Designing a minibinder against an Anayavirus tail assembly chaperone

The target is the Anayavirus tail assembly chaperone, possibly just one domain of it: MKVSKVRAGMYKVSAGGREFVVENVPLSFDEPSRWVWRVVDAEVFHDGWIGDFRTKREAVAAIADIAPEVEPEVEVEAAAVPAGLMTERSAAKMIADRWFEVGRAYGATRDVLQHPGSDGAKVRKALALFMSTVDDRRARRNFARGVRAKLEEMRGWQAWADSIGA

The starting minibinder: MSKELEAEVKASDKLLKKFLKYFESGNYSPKKNKEIIKEIEKEIKAIEKLKEKSKDDEAEDRLLKLLLFAFKALLLIYRLLLKAQRR

Here is the predicted structure of the unmutated complex.
């Protein structure tokens, strides 16, 4: 865990691959004379509040509890794995994430696929064939999620209003 | 995982982001459309070549197959969408 002073009463804390801000602030707008040490997750900017603590020590200790120090496997891994190499798991995830975007692109064809003629039917057949040969569950799921996301986006405010009413 | 597979996965990711940005921009031109299609076709061929070299590695072959089919699907989709934009 690394603690760096940004300025008086404000610190940046790096722990467990996450970043936090620890800042001495008034407890509330209505109680400006009461000061606390507020911990915020730096990557969740709008709703990153974690807790208010009486002392800086307590605030930093709370970070250690929620982002426990990852054992120093990093120094062993750095020695065993050459820099820049991608793991099979990471590559599989990146490729599967591409199928989400394929799904979004396919969803965009909905209006075109309703057009009379064979072009839309040919594309639908070809994509069905490609999906029947994909034997990766993550890729299939991501494709379906992408199609759904695009179709919902294209329905606009009316569909959003209807879904809230339902 | 081979360095060739890693390089191809990274290159294809960069290419995919470029295409998605173009597609969502709405600023299409016949020249740019042809370039995009040509780049996808070139990428498909590169993946096919690498897949042939990696056929003895079952894990890499499977990953390259998934990547290949994603780009083949994108080629068909983009041809359809770009053709429809001209109407």
């Amino acid at each position: 865990m690394k603690v760096s002073k940004v300025r008086a009463g404000m610190y940046k804390v790096s722990a467990g691959g996450r970043e936090f801000v620890v800042e001495n602030v008034p407890l509330s707008f209505d109680e400006p004379s009461r000061w606390v040490w507020r911990v915020v997750d730096a990557e969740v900017f709008h709703d990153g509040w974690i807790g208010d603590f009486r002392t800086k020590r307590e605030a930093v200790a709370a970070i250690a509890d929620i982002a426990p120090e990852v054992e120093p496997e990093v120094e062993v891994e750095a020695a065993a794995v050459p820099a820049g190499l991608m793991t099979e798991r990471s590559a599989a995830k990146m490729i599967a994430d591409r199928w989400f975007e394929v799904g979004r692109a396919y969803g965009a064809t909905r209006d075109v696929l309703q057009h009379p003629g064979s072009d839309g039917a040919k594309v639908r057949k070809a994509l069905a064939l490609f999906m029947s040969t994909v034997d990766d569950r993550r890729a299939r799921r991501n494709f379906a999620r992408g199609v759904r996301a695009k179709l919902e986006e294209m329905r606009g405010w009316q569909a959003w209003a209807d879904s809230i009413g339902a | 995982m081979s360095k060739e597979l890693e390089a191809e996965v990274k290159a294809s990711d960069k290419l995919l982001k470029k295409f998605l940005k173009y597609f969502e921009s709405g600023n299409y031109s016949p020249k740019k459309n042809k370039e995009i299609i040509k780049e996808i076709e070139k990428e498909i061929k590169a993946i096919e070549k690498l897949k042939e070299k990696s056929k003895d590695d079952e894990a890499e072959d499977r990953l390259l197959k998934l990547l290949l089919f994603a780009f083949k699907a994108l080629l068909l989709i983009y041809r359809l969408l770009l053709k429809a934009q001209r109407r």

All structures and binding outcomes here are computer predictions, based on how a model rates the interface, and none has been measured.

What does Leu74Phe do in the binder's third helix? Prediction: affinity falls. Leu74 only grazes target Ala105, and with phenylalanine the model cannot place the binder reliably. The rigid ring may not fit, though so faint a contact explains little.

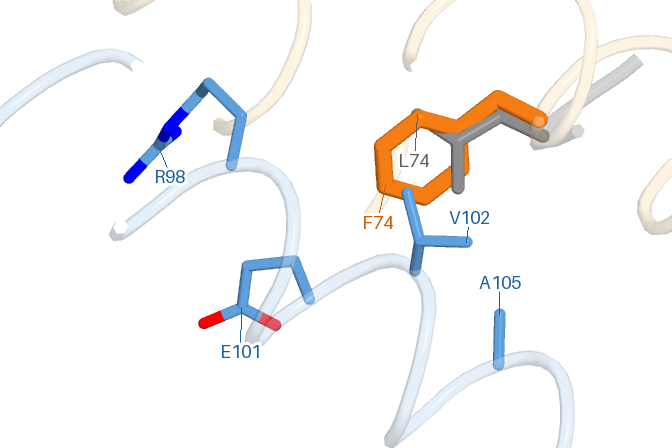
Leu74Phe near target Arg98, Glu101, Val102 and Ala105, with the old side chain gray, the new one orange and target residues blue. The close-ups each come from a single predicted structure, whose polar contacts are dashed; some don't hold up in repeat predictions, and the text doesn't count them.

How does Glu24Arg/Leu76Lys fare? Prediction: affinity falls sharply. Glu24, in the first helix, forms a salt bridge with target Arg104, and Leu76, in the third, rests on target Phe130. The variant has no dependable bound structure. Either substitution could be responsible, since one brings like charges together and the other puts a charge on a hydrophobic contact.

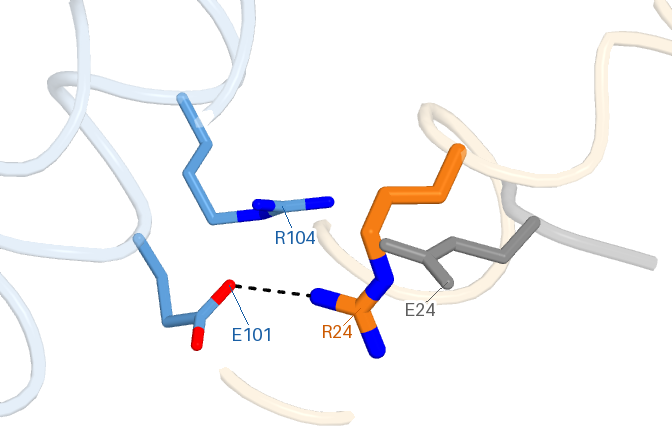
Glu24Arg with target Glu101 and Arg104.

What about Phe23Tyr/Leu63Tyr? Prediction: a large fall in affinity. Phe23, in the first helix, touches target Ala108, while Leu63, in the third, nestles against target Ala91, Ala92 and Ile95. With the tyrosines, the binder's position becomes uncertain. Extra bulk and hydroxyl groups may suit these nonpolar surfaces poorly, but the two effects cannot be separated.

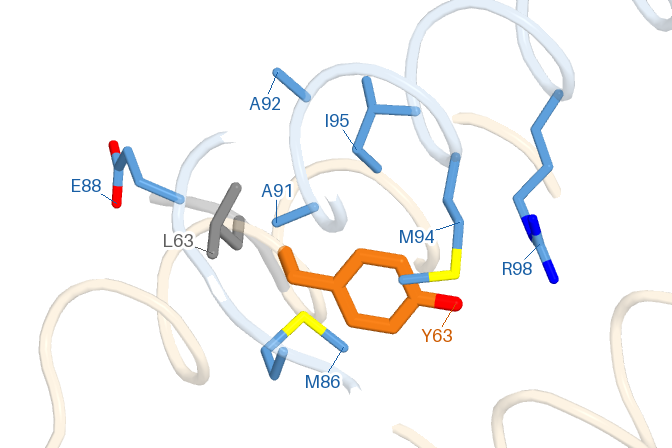
Leu63Tyr among target Met86, Glu88, Ala91, Ala92, Met94, Ile95 and Arg98.

What happens with Ala73Tyr, in the third helix? Prediction: affinity falls. The alanine's methyl group lies against target Phe130, and the tyrosine variant yields no trustworthy complex. The helix probably runs too close to the target here to admit a large ring.

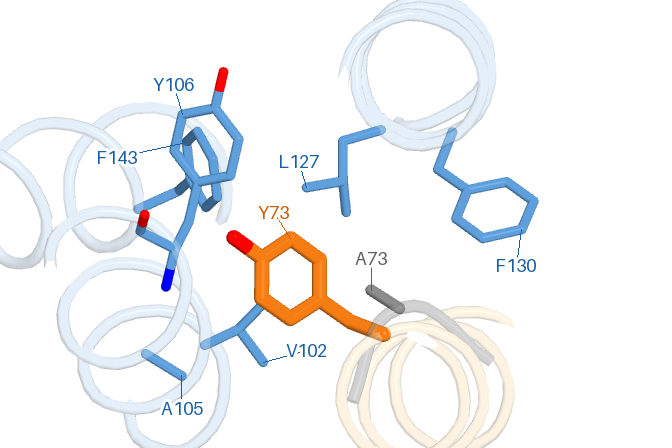
Ala73Tyr laid onto the earlier design's pose, near target Val102, Tyr106, Leu127 and Phe130.

How does the first helix take Asp13Tyr/Glu24Val? Prediction: affinity falls steeply. Asp13 contacts target Met94 and pairs with target Arg98, while Glu24 pairs with target Arg104. Neither new side chain can form a salt bridge, and the model finds no convincing arrangement. Lost charge, tyrosine's bulk or valine's weaker preference for helices could each contribute.

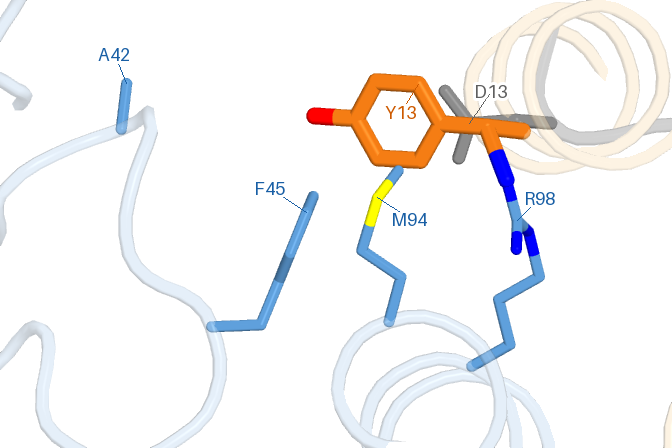
Asp13Tyr with target Ala42, Phe45, Met94 and Arg98.

What follows from Glu6Ser, early in the first helix? Prediction: affinity is about the same. Like the glutamate, serine touches target Leu85 and Met86 and hydrogen bonds to the backbone of Met86, so the charge seems dispensable. The starting design remains the running best.

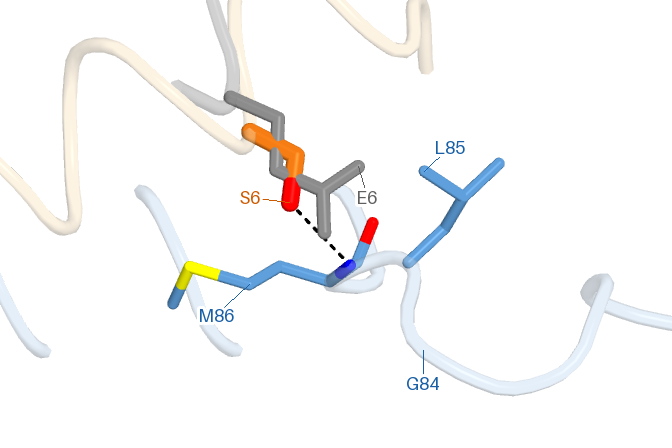
Glu6Ser beside target Gly84, Leu85 and Met86.

And Met1Ser/Val9Asn? Prediction: affinity falls a long way. Met1, at the binder's tip, lies across target Met86, Thr87, Glu88 and Ala91, and Val9, in the first helix, also meets Met86. The variant has no well-defined placement. Both substitutions trade a greasy side chain for a polar one, which plausibly weakens this end of the interface.

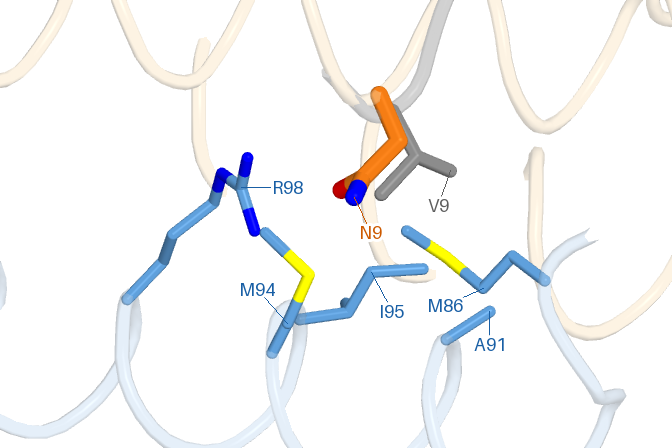
Val9Asn laid onto the earlier design's pose, near target Met86, Ala91, Met94, Ile95 and Arg98.

Where does Leu16Asp/Phe69Trp lead? Prediction: to a large fall in affinity. Leu16, in the first helix, leans on target Arg98, and Phe69, in the third, on target Trp99 and Thr133. The model gives no reliable complex for the variant. Aspartate might pair with the arginine but sacrifices nonpolar surface, while tryptophan may crowd its neighbors.

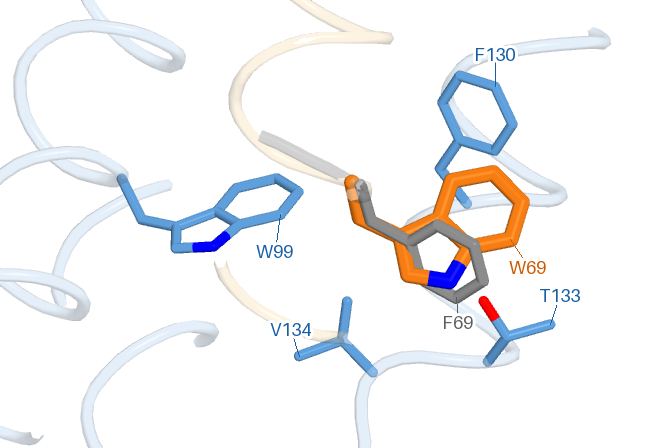
Phe69Trp laid onto the earlier design's pose, near target Trp99, Phe130, Thr133 and Val134.

What does Leu67His do in the third helix? Prediction: affinity falls. Histidine keeps leucine's contact with target Ile95. Elsewhere, binder Phe23 gains target Thr109, and binder Phe69 takes up target Phe130 as Leu76 loses it. A polar ring is probably a poorer partner for isoleucine, even when the two still touch.

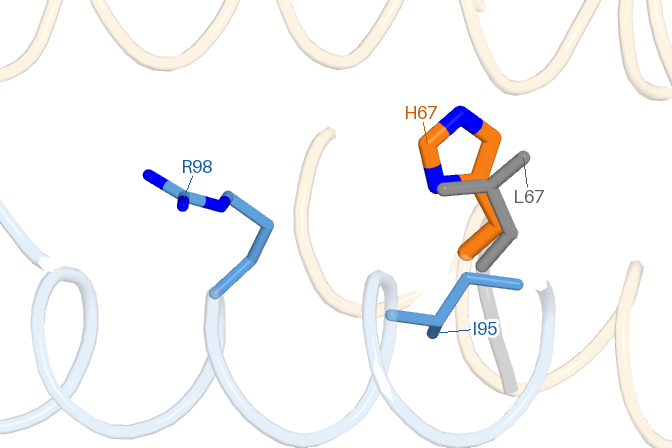
Leu67His with target Ile95 and Arg98.

How does Val9Ile/Phe69Gln compare? Prediction: affinity rises. Position 9 shifts from target Met86 to Met94. Gln69 keeps target Trp99 and exchanges Thr133 for Phe130 and Val134, while binder Ala73 also reaches Trp99. Isoleucine adds hydrophobic reach, and flexible glutamine may settle between the aromatic rings more easily, but neither can be credited alone. This variant becomes the running best.

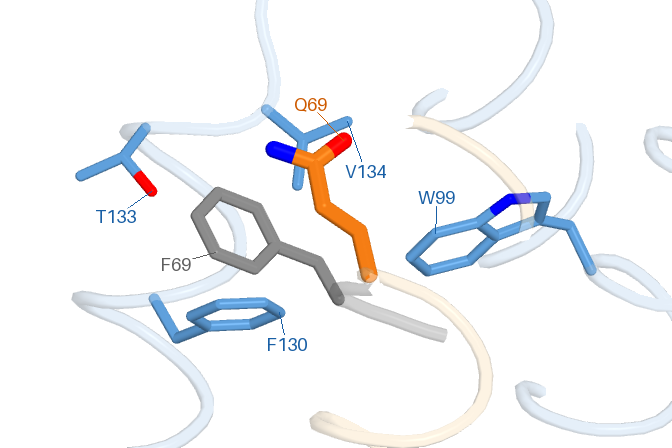
Phe69Gln with target Trp99, Phe130, Thr133 and Val134.

What does Asp13Ser do on that background? Prediction: affinity rises. Serine still touches target Arg98 but gives up the salt bridge, and the bridge from binder Lys83 to target Asp119 also disappears. These contacts do not explain the gain, though they suggest that position 13 does not need a charge. Ser13 is carried into the running best.

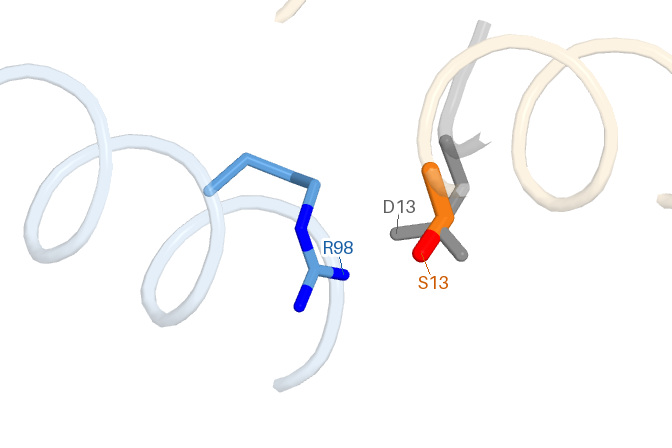
Asp13Ser beside target Arg98.

Next, what comes of Phe23Leu/Leu67Met? Prediction: little change in affinity. Leu23 holds on to target Ala105 and Thr109 but loses Ala108, and Met67 meets target Ile95 as leucine did. Both positions stay hydrophobic, which may be why the pair is tolerated. Neither substitution is kept.

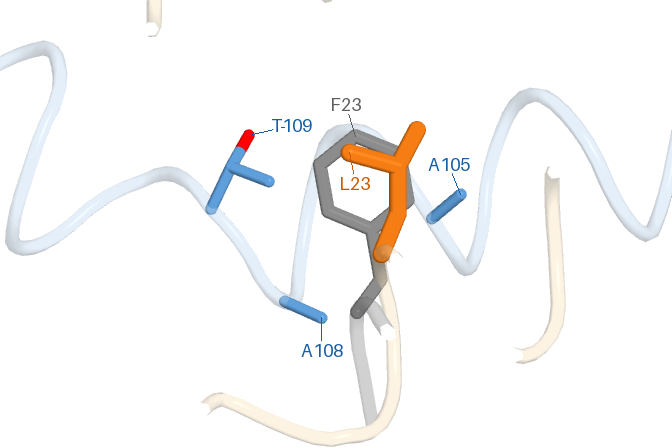
Phe23Leu with target Ala105, Ala108 and Thr109.

What is the effect of Leu63Val? Prediction: affinity falls sharply. Leucine spans target Ala92 and Ile95, whereas valine reaches only Ile95. Binder Ser13 also loses target Arg98, and Gln69 loses target Val134. The shorter, beta-branched side chain probably fills this spot poorly and shifts the helix. Tyrosine here also belonged to a much poorer variant, which is consistent with a need for leucine's particular shape.

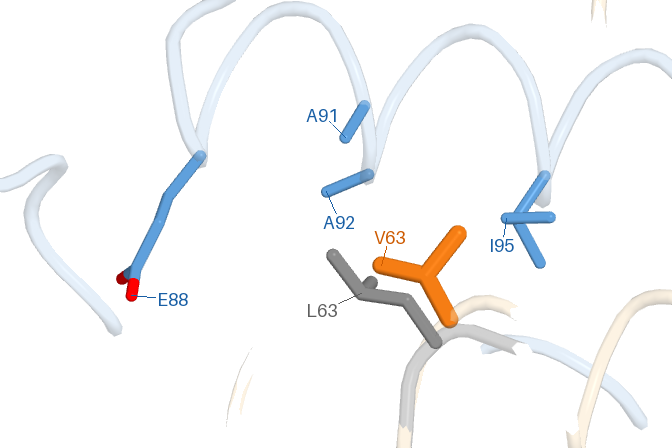
Leu63Val with target Glu88, Ala91, Ala92 and Ile95.

How does the third helix respond to Leu66Ile/Ala70Leu? Prediction: affinity rises. Ile66 retains the contact with target Asp136 and the backbone hydrogen bond to target Trp99, and now also presses against Ile95 and Trp99. Where Ala70 touched only Trp99, leucine extends to target Arg98 and Val102, although binder Ser13 loses Arg98. Fuller hydrophobic packing around the tryptophan is the likely reason, with each substitution's share unknown. Both join the running best.

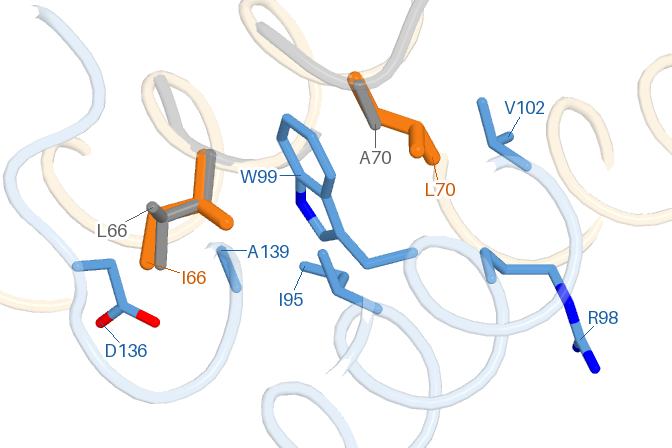
Leu66Ile/Ala70Leu with target Ile95, Arg98, Trp99, Val102, Asp136 and Ala139.

What about Phe19Ala, in the first helix? Prediction: affinity holds steady. Neither side chain makes a lasting contact with the target, which probably explains the tolerance. New hydrogen bonds to target Arg98, from binder Ser12 and the backbone of Ile9, bring no clear benefit. Phe19 stays.

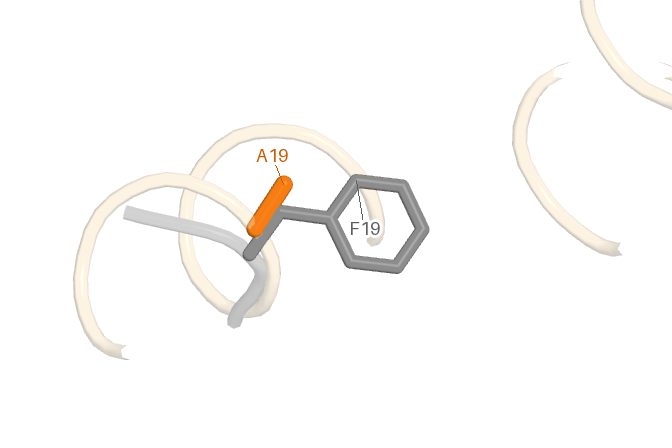
Phe19Ala, with no target residue close enough to be drawn.

What does reversing a charge with Lys10Glu do? Prediction: affinity is essentially unchanged. In the running best, this first-helix lysine merely brushes target Met86, and glutamate is just as marginal against target Met94. The position seems too peripheral for its charge to matter, and Lys10 is retained.

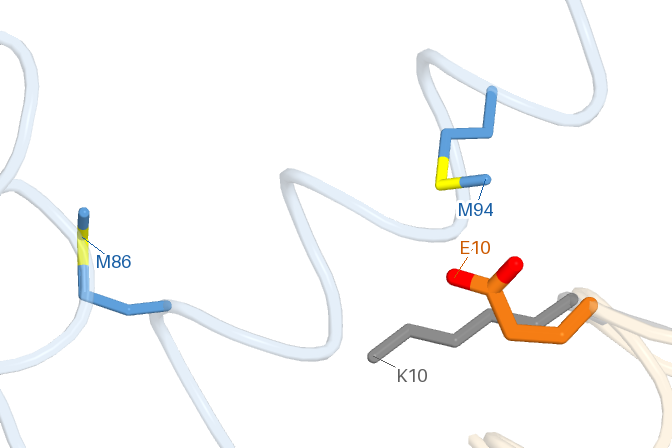
Lys10Glu near target Met86 and Met94.

How does Leu16Gln/Leu20Lys fare in the first helix? Prediction: affinity falls. Leu16 lies against target Arg98 and Val102, and Leu20 against target Glu101 and Val102. Gln16 instead hydrogen bonds to Arg98 and its backbone, and Lys20 forms a salt bridge with Glu101, but both let go of Val102. Binder Ile9 also slips from target Ala91 and Met94 to Ile95. The new polar bonds, which compete with water, apparently do not repay the lost hydrophobic packing.

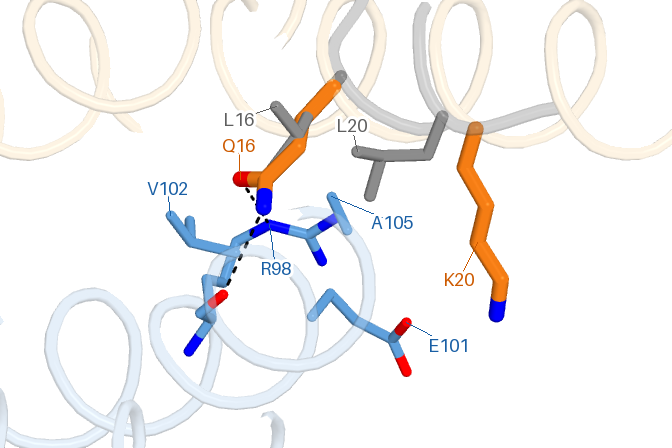
Leu16Gln/Leu20Lys with target Arg98, Glu101, Val102 and Ala105.

The best design overall carries Val9Ile/Asp13Ser/Leu66Ile/Phe69Gln/Ala70Leu. Its predicted affinity is far higher than the starting design's, and its interface is modelled with confidence.

The final sequence: MSKELEAEIKASSKLLKKFLKYFESGNYSPKKNKEIIKEIEKEIKAIEKLKEKSKDDEAEDRLLKILLQLFKALLLIYRLLLKAQRR

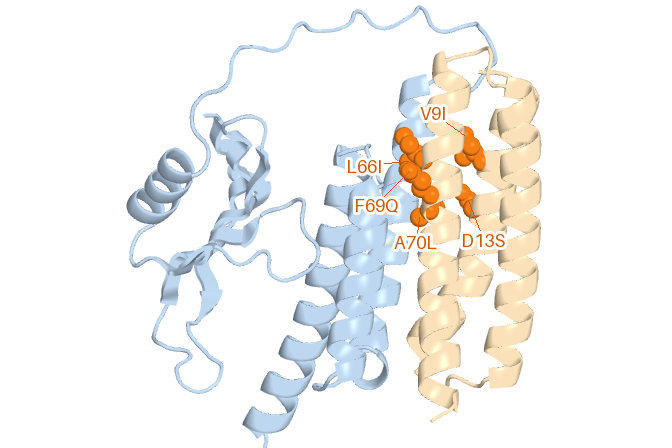
The final complex, with the target pale blue, the binder pale orange and side chains that differ from the start as orange spheres.

The predictions favor a binder that lays two helices along a mostly hydrophobic face of the target. The binder's third helix supplies the core, with Leu63, Ile66, Leu67 and Leu70 covering target Ala92, Ile95, Trp99 and Val102. Position 63 does best with leucine, while position 67 appears to accept methionine too. Flexible Gln69 and small Ala73 suit the region around target Trp99 and Phe130. Beyond them, binder Leu76, Ile77, Leu80 and Leu81 continue the nonpolar strip over target Leu127, Tyr106, Leu113 and Val112, though only Leu76 was varied.

From the binder's tip through its first helix, the predictions favor hydrophobic residues at positions 1, 9, 16, 20 and 23, running from target Met86 and Met94 to Val102 and Thr109. This rests on paired substitutions, so each position's role is less certain. Serine is preferred to aspartate at 13, and positions 6, 10 and 19 tolerate the changes tried. Salt bridges sit at the edges, from binder Glu24 to target Lys150 and from binder Lys65 to target Asp135, but their individual value is untested.

The predictions argue against large rings at binder positions 73 and 74, valine at 63, histidine at 67, and giving up hydrophobic contact with target Val102 in exchange for hydrogen bonds or salt bridges.